A binder for this site on BolA, a cell division protein from Gammaproteobacteria, had to solve a mixed chemical problem. Positively charged side chains, neutral amides and exposed hydrophobic groups shared one largely helical surface, and covering such a surface means compensating for the water stripped from its polar groups.

The target sequence was: MIEEIKKLIEQEINTTELRVDGDGSHYQVIVVSDQFEGLRAVKKQQMVYAAVNEHIASGEIHALTIKAYTPAEWEKAKLFV

The starting design was a 75-residue minibinder: GFKAEAYRKAEEARRLLERLPSTPENDEDRELLQEIYDWMGDVDREYAGNEQAQRIRYDNITTIIDELLARLRAR

Here is the predicted structure of the unmutated complex.
Amino acid sequence: MIEEIKKLIEQEINTTELRVDGDGSHYQVIVVSDQFEGLRAVKKQQMVYAAVNEHIASGEIHALTIKAYTPAEWEKAKLFV
Amino acid sequence: GFKAEAYRKAEEARRLLERLPSTPENDEDRELLQEIYDWMGDVDREYAGNEQAQRIRYDNITTIIDELLARLRAR
């Protein structure tokens, strides 16, 4: 599942950093992309959801935590990861 | 439940923003709050009858609202 989530996100979003972790039902995603420039948190979340929506609809993913950053935001955020 | 909680928190953010002046930072947060309301409405309609799909999205929406509230309360 982790590799499939990575593949789906990379197909839709050009990432400079992508981290996916999970335990089989609860997943955490960090996505860093220039495509998030000028977007607010809701729009960034929506882009990631669009990529992985089929797995949520199937019930395979029970929880999905999404942290989405521009590269500039990630330089600051990664100090606390 | 989780929808009522998210709407309650979004309304608190709206009330805090009402007291703040028009600045680039505050206006950005007003736009974010509008996007939050729009997204909650879309989720309610698009996933009507599918509470699990709604809850997964609302969990992240609530996180966004909580972060917004924290910023506003610090102003």
């Amino acid at each position: 599942m982790i590799e499939e989530i990575k593949k789906l996100i990379e197909q839709e979003i050009n990432t400079t950093e992508l981290r996916v972790d999970g335990d089989g039902s609860h997943y955490q995603v960090i996505v860093v992309s220039d495509q998030f420039e000028g977007l607010r948190a809701v729009k960034k979340q929506q882009m990631v959801y669009a990529a992985v929506n089929e797995h949520i609809a199937s019930g395979e993913i029970h929880a999905l935590t999404i942290k989405a950053y521009t590269p500039a935001e990630w330089e600051k955020a990664k100090l606390f990861v | 439940g989780f929808k009522a909680e998210a709407y309650r928190k979004a309304e608190e953010a709206r009330r805090l923003l009402e007291r703040l002046p028009s600045t680039p930072e505050n206006d950005e947060d007003r736009e974010l709050l509008q996007e939050i309301y729009d997204w909650m409405g879309d989720v309610d309609r698009e996933y009507a009858g599918n509470e699990q799909a709604q809850r997964i999205r609302y969990d992240n929406i609530t996180t966004i609202i909580d972060e917004l509230l924290a910023r506003l309360r610090a102003r």

All structures and binding outcomes described here were computed from modelled interfaces, and none was measured. At the start, the binder's second helix lay against target Arg40, Val42 and their neighbours, while its third helix reached from target Ala41 to Tyr49 and His62. Each variant was built on, and compared with, the best design so far, called the template.

## Variant 1: E35K

Binder Glu35, in the second helix, formed a salt bridge with target Arg40 and also lay against Val42 and Lys43. The model predicted that E35K greatly weakened the interface. No reliable bound arrangement emerged, so the lysine's contacts were unknown. Reversing the charge beside two basic residues probably turned attraction into repulsion.

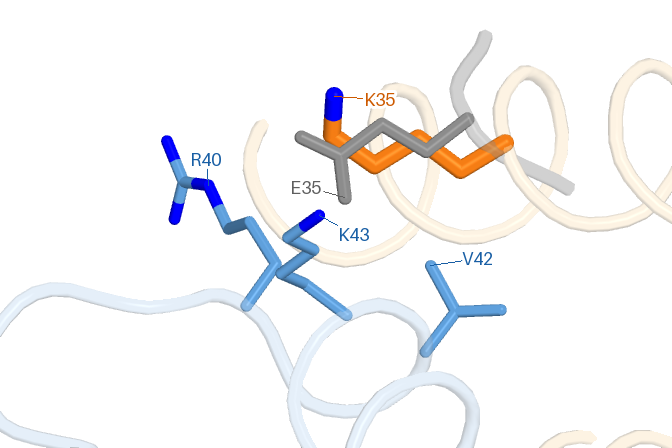
E35K is shown with target Arg40, Val42 and Lys43, with the old side chain gray, the new one orange and target residues blue. Only one of the repeated predictions is pictured each time, with dashes for its possible hydrogen bonds; the text goes by what most predictions agree on, which may be fewer bonds.

## Variant 2: R57Y

Binder Arg57, in the third helix, rested on target Tyr49 and hydrogen-bonded to Asn53. With R57Y in place, predicted binding was far better, and this variant became the template. The tyrosine kept both contacts and added target Ile56, which binder Ala53 and Ile56 now also touched. Binder Asn50 gained a hydrogen bond to the backbone of target Ala57, while binder Tyr47 lost its bond to target Asn53. An aromatic ring likely suited this hydrophobic patch better than a charged group, while still offering a polar tip.

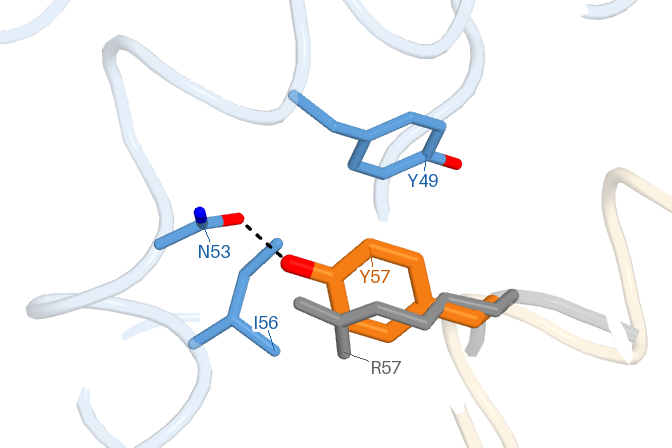
R57Y is shown with target Tyr49, Asn53 and Ile56.

## Variant 3: N50V and A53E

Binder Asn50, in a loop, hydrogen-bonded to the backbone of target Ala57, and binder Ala53, in the third helix, touched target Ile56. The variant carrying N50V and A53E was predicted to bind about as tightly as the template and was not retained. The valine made no lasting contact, and the glutamate only grazed target Ile56 and Ala57. The original contacts seemed dispensable, although the two mutations could have offset each other.

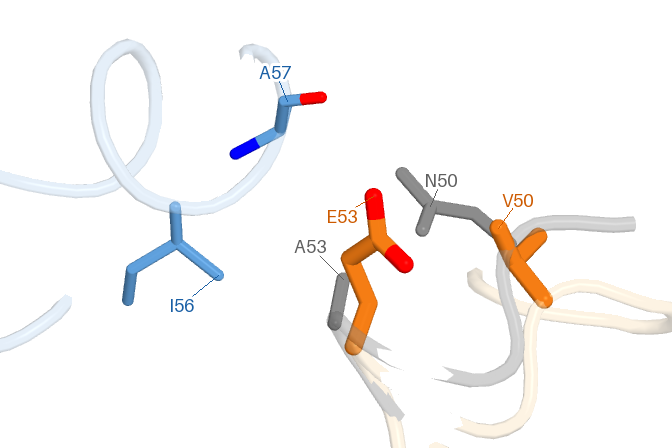
N50V and A53E are shown with target Ile56 and Ala57.

## Variant 4: L32V

Binder Leu32, in the second helix, lay against target Arg40 and Val42. L32V was computed to be looser than the template. Valine kept the Arg40 contact but lost Val42, probably because it was too short to reach both. New packing between binder Glu28 and target Arg40 did not compensate.

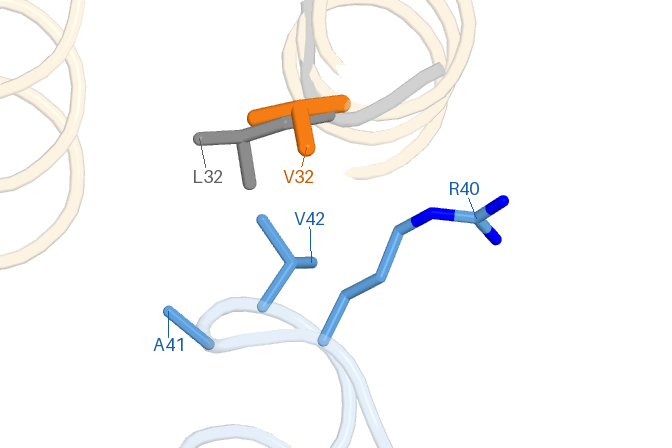
L32V is shown with target Arg40, Ala41 and Val42.

## Variant 5: E28R

Binder Glu28, in the second helix, formed another salt bridge with target Arg40. In the prediction, E28R looked like a step backward. The new arginine hydrogen-bonded to the backbone of target Leu39 and touched Arg40, but replacing an ion pair with neighbouring positive charges probably outweighed those contacts.

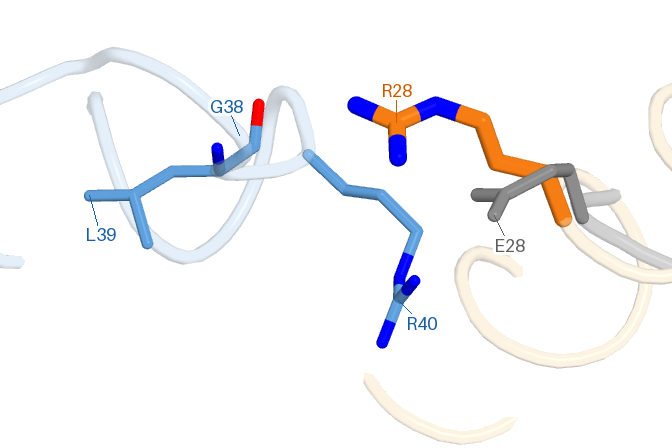
E28R is shown with target Gly38, Leu39 and Arg40.

## Variant 6: N50Y

N50Y replaced the binder's loop asparagine, which bonded to the backbone of target Ala57. The model indicated a weaker interface. The tyrosine found no stable partner, and binder Ala53 lost contact with target Ile56, suggesting that the bulky ring disturbed nearby packing.

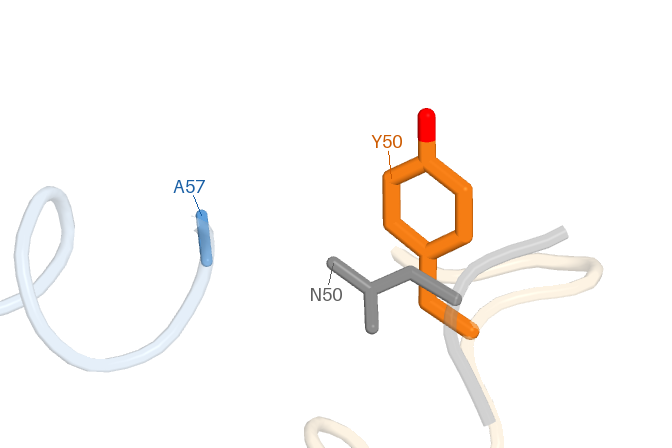
N50Y is shown with target Ala57.

## Variant 7: E31L

Binder Glu31, in the second helix, touched target Arg40 without forming a salt bridge. With E31L in place, the binder was expected to bind better, and the mutation joined the template. Leucine touched the same residue. Arginine has a hydrocarbon stem beneath its charged tip, and leucine may have covered it without the cost of dehydrating a carboxylate.

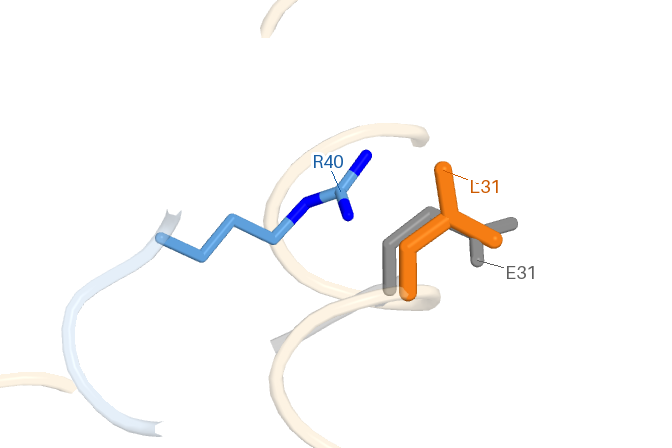
E31L is shown with target Arg40.

## Variant 8: N50M

N50M again removed the binder amide that bonded to the backbone of target Ala57. Predicted affinity stayed close to that of the template, which was kept. Methionine lay against Ala57, binder Gln52 bonded to the backbone of target His62, and the backbone of binder Ile56 bonded to target Tyr49. Binder Tyr57 lost its hydrogen bond to target Asn53, so gains and losses may have balanced.

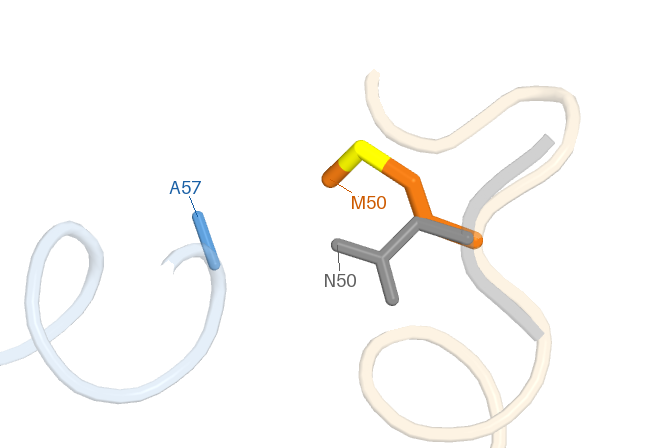
N50M is shown with target Ala57.

## Variant 9: N60F

Binder Asn60, in the third helix, rested against target Tyr49. N60F was modelled as far looser than the template. Phenylalanine touched target Gln45 and Tyr49, but binder Leu32 lost target Arg40, and binder Ile64 lost target Ala41 and Val42. The large ring probably wedged the surfaces apart.

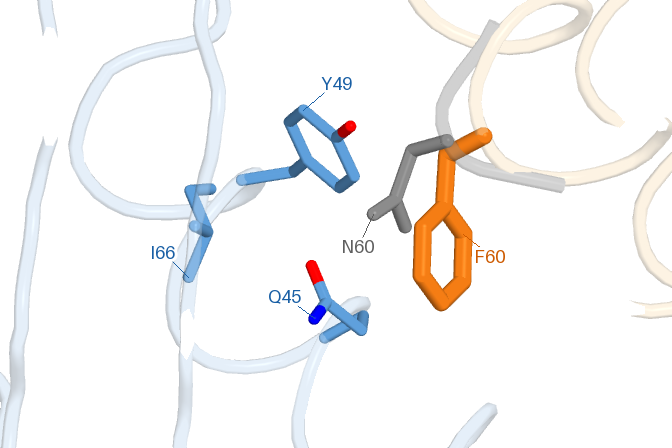
N60F is shown with target Gln45, Tyr49 and Ile66.

## Variant 10: E35M and I56F

Binder Glu35 paired with target Arg40 and touched Val42 and Lys43, while binder Ile56, in the third helix, met target Ile56, Ile61 and His62. Together, E35M and I56F looked like a large step backward in predicted binding. The binder could not be placed reliably. Loss of the salt bridge would agree with the E35K result, but crowding by the phenylalanine could also have contributed.

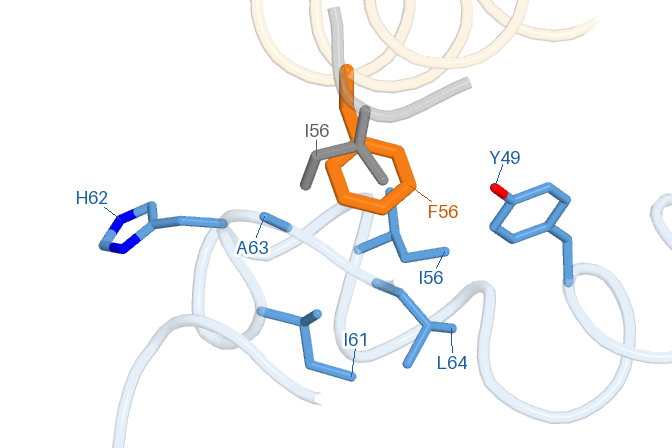
I56F is shown with target Tyr49, Ile56, Ile61, His62, Ala63 and Leu64.

## Variant 11: I64V

Binder Ile64, in the third helix, covered target Ala41 and Val42. According to the model, I64V greatly weakened the interface. Valine reached only Ala41, although binder Gln52 gained contact with target His62 and the backbone of binder Ile56 bonded to target Tyr49. As with L32V, the loss of one carbon's reach toward target Val42 appeared costly.

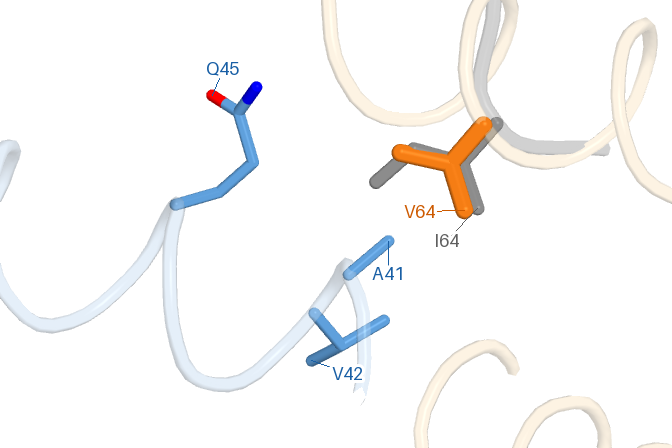
I64V is shown with target Ala41, Val42 and Gln45.

## Variant 12: E28K

E28K replaced binder Glu28, a salt-bridge partner of target Arg40. With lysine in place, predicted binding was worse. The lysine lay against Arg40, and binder Ile56 gained contact with target Ala63, but the ion pair was gone. Together with E28R, this suggested a preference for negative charge here.

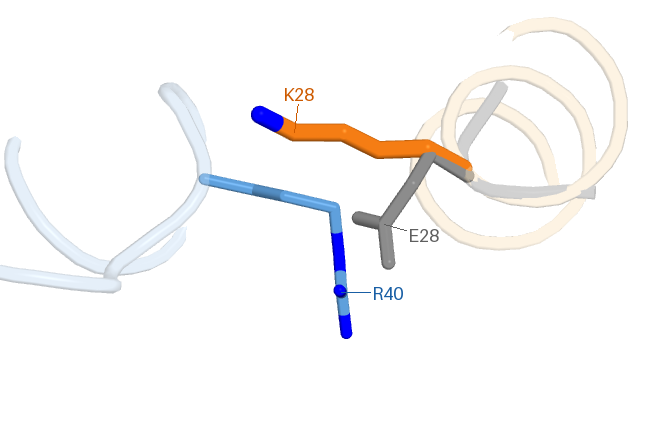
E28K is shown with target Arg40.

## Variant 13: A53H

Binder Ala53 touched target Ile56. The A53H variant was predicted to bind about as tightly as the template and was not carried forward. Histidine contacted target Ile56 and Ala57 and hydrogen-bonded to Asn53, as binder Tyr47 now did too, and the backbone of binder Ile56 bonded to target Tyr49. However, binder Tyr47 and Asn50 both lost contact with target Ala57, which may have cancelled the gains.

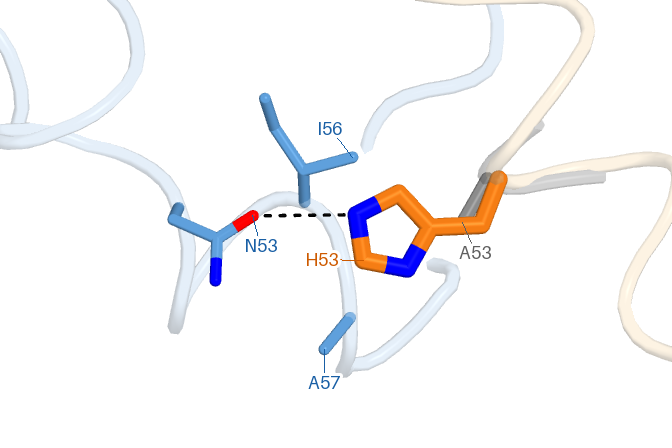
A53H is shown with target Asn53, Ile56 and Ala57.

## Variant 14: N60A and I65T

In the binder's third helix, Asn60 touched target Tyr49, whereas Ile65 had no consistent target contact. The combination of N60A and I65T was computed to be far tighter than the template and replaced it. Alanine kept the Tyr49 contact, threonine stayed off the interface, and binder Ile64 gained target Gln45. A smaller residue at position 60 plausibly let the helix settle closer, but neither mutation was tested alone, so the gain belonged to the pair.

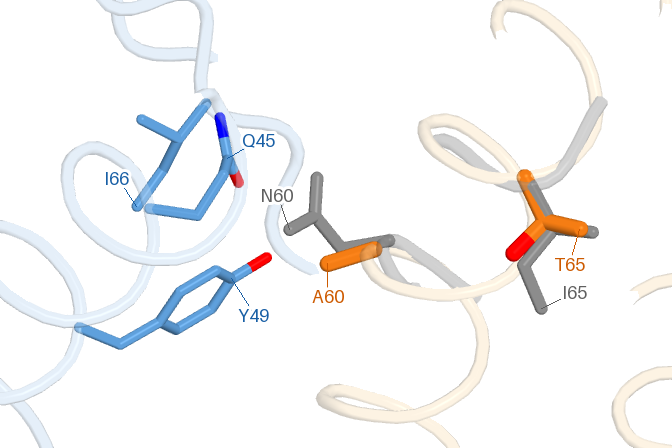
N60A and I65T are shown with target Gln45, Tyr49 and Ile66.

## Variant 15: I36M and A60I

Binder Ile36, in the second helix, only brushed target Val42, and binder Ala60 sat against target Tyr49. The mutant with I36M and A60I looked like a major setback in the model. Methionine remained marginal, while isoleucine touched target Gln45 and Tyr49. Binder Trp39 lost target Tyr49, and binder Ile64 lost target Gln45. Crowding at position 60 would agree with N60F, though an effect of I36M could not be excluded.

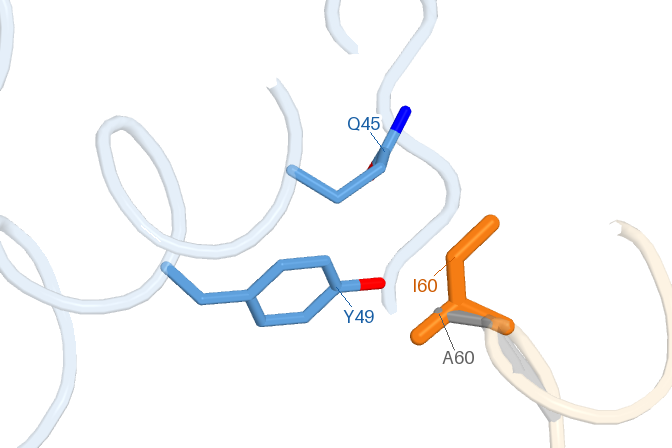
A60I is shown with target Gln45 and Tyr49.

## Variant 16: L32W

Binder Leu32 spanned target Arg40 and Val42. The model predicted that L32W weakened the interface. Tryptophan kept only Arg40, against which binder Glu28 now also packed. Both a smaller and a larger replacement had lost Val42, suggesting that leucine's shape mattered more than hydrophobic bulk.

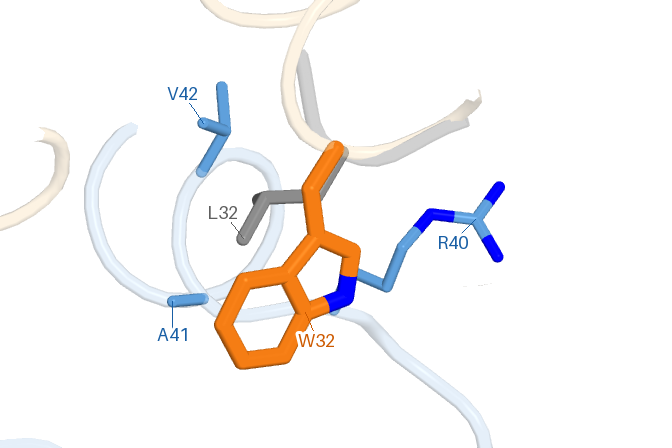
L32W is shown with target Arg40, Ala41 and Val42.

## Variant 17: Q52T

Binder Gln52, in the third helix, made only glancing contact with target Gly59, Ile61 and His62. With Q52T in place, expected binding was about the same, and the template was kept. Threonine just brushed His62, and binder Ile56 gained contact with target Tyr49. Position 52 was probably too peripheral for this exchange to matter.

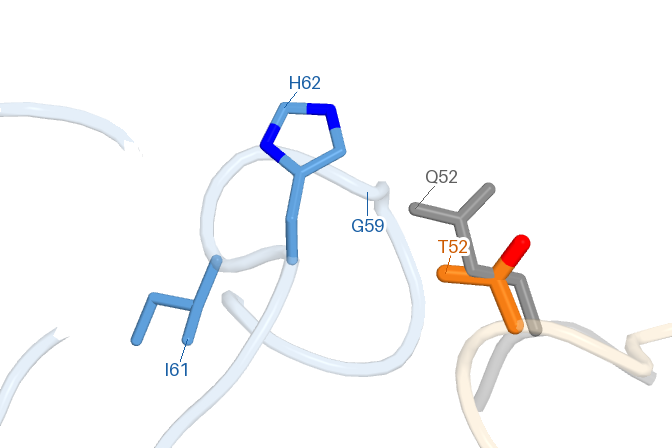
Q52T is shown with target Gly59, Ile61 and His62.

## The resulting design

The best design carried E31L, R57Y, N60A and I65T, and was predicted to bind far better than the start: GFKAEAYRKAEEARRLLERLPSTPENDEDRLLLQEIYDWMGDVDREYAGNEQAQRIYYDAITTITDELLARLRAR

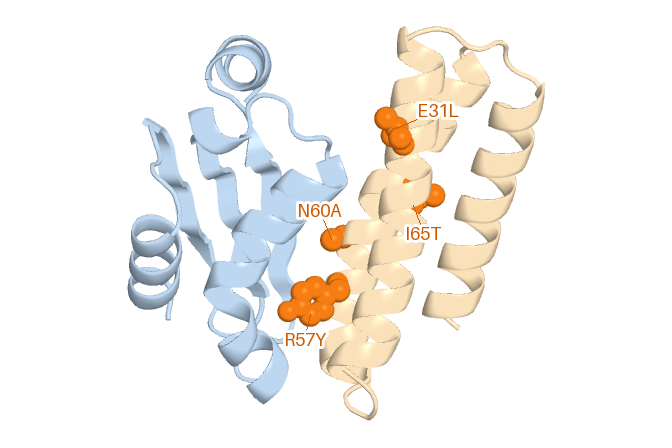
The final complex is shown with the target pale blue, the binder pale orange and the side chains that differ from the start as orange spheres.

Around target Arg40, the predictions favored glutamates at binder positions 28 and 35 for salt bridges, with leucine at 31 for packing. Target Val42 was best covered by binder Leu32 and Ile64. Binder Trp39 spanned target Val42, Gln45, Gln46 and Tyr49, although its contribution was never tested. Near target Tyr49 and Ile56, the predictions favored tyrosine at binder position 57 and a small residue at 60, where alanine was introduced together with Thr65.

Binder positions 50, 52 and 53 tolerated several mutations without predicted gain, but tyrosine at 50 was disfavored. The main features to avoid, according to the predictions, were positive charge at binder positions 28 and 35, bulk at 60, and side chains at 32 or 64 that gave up contact with target Val42.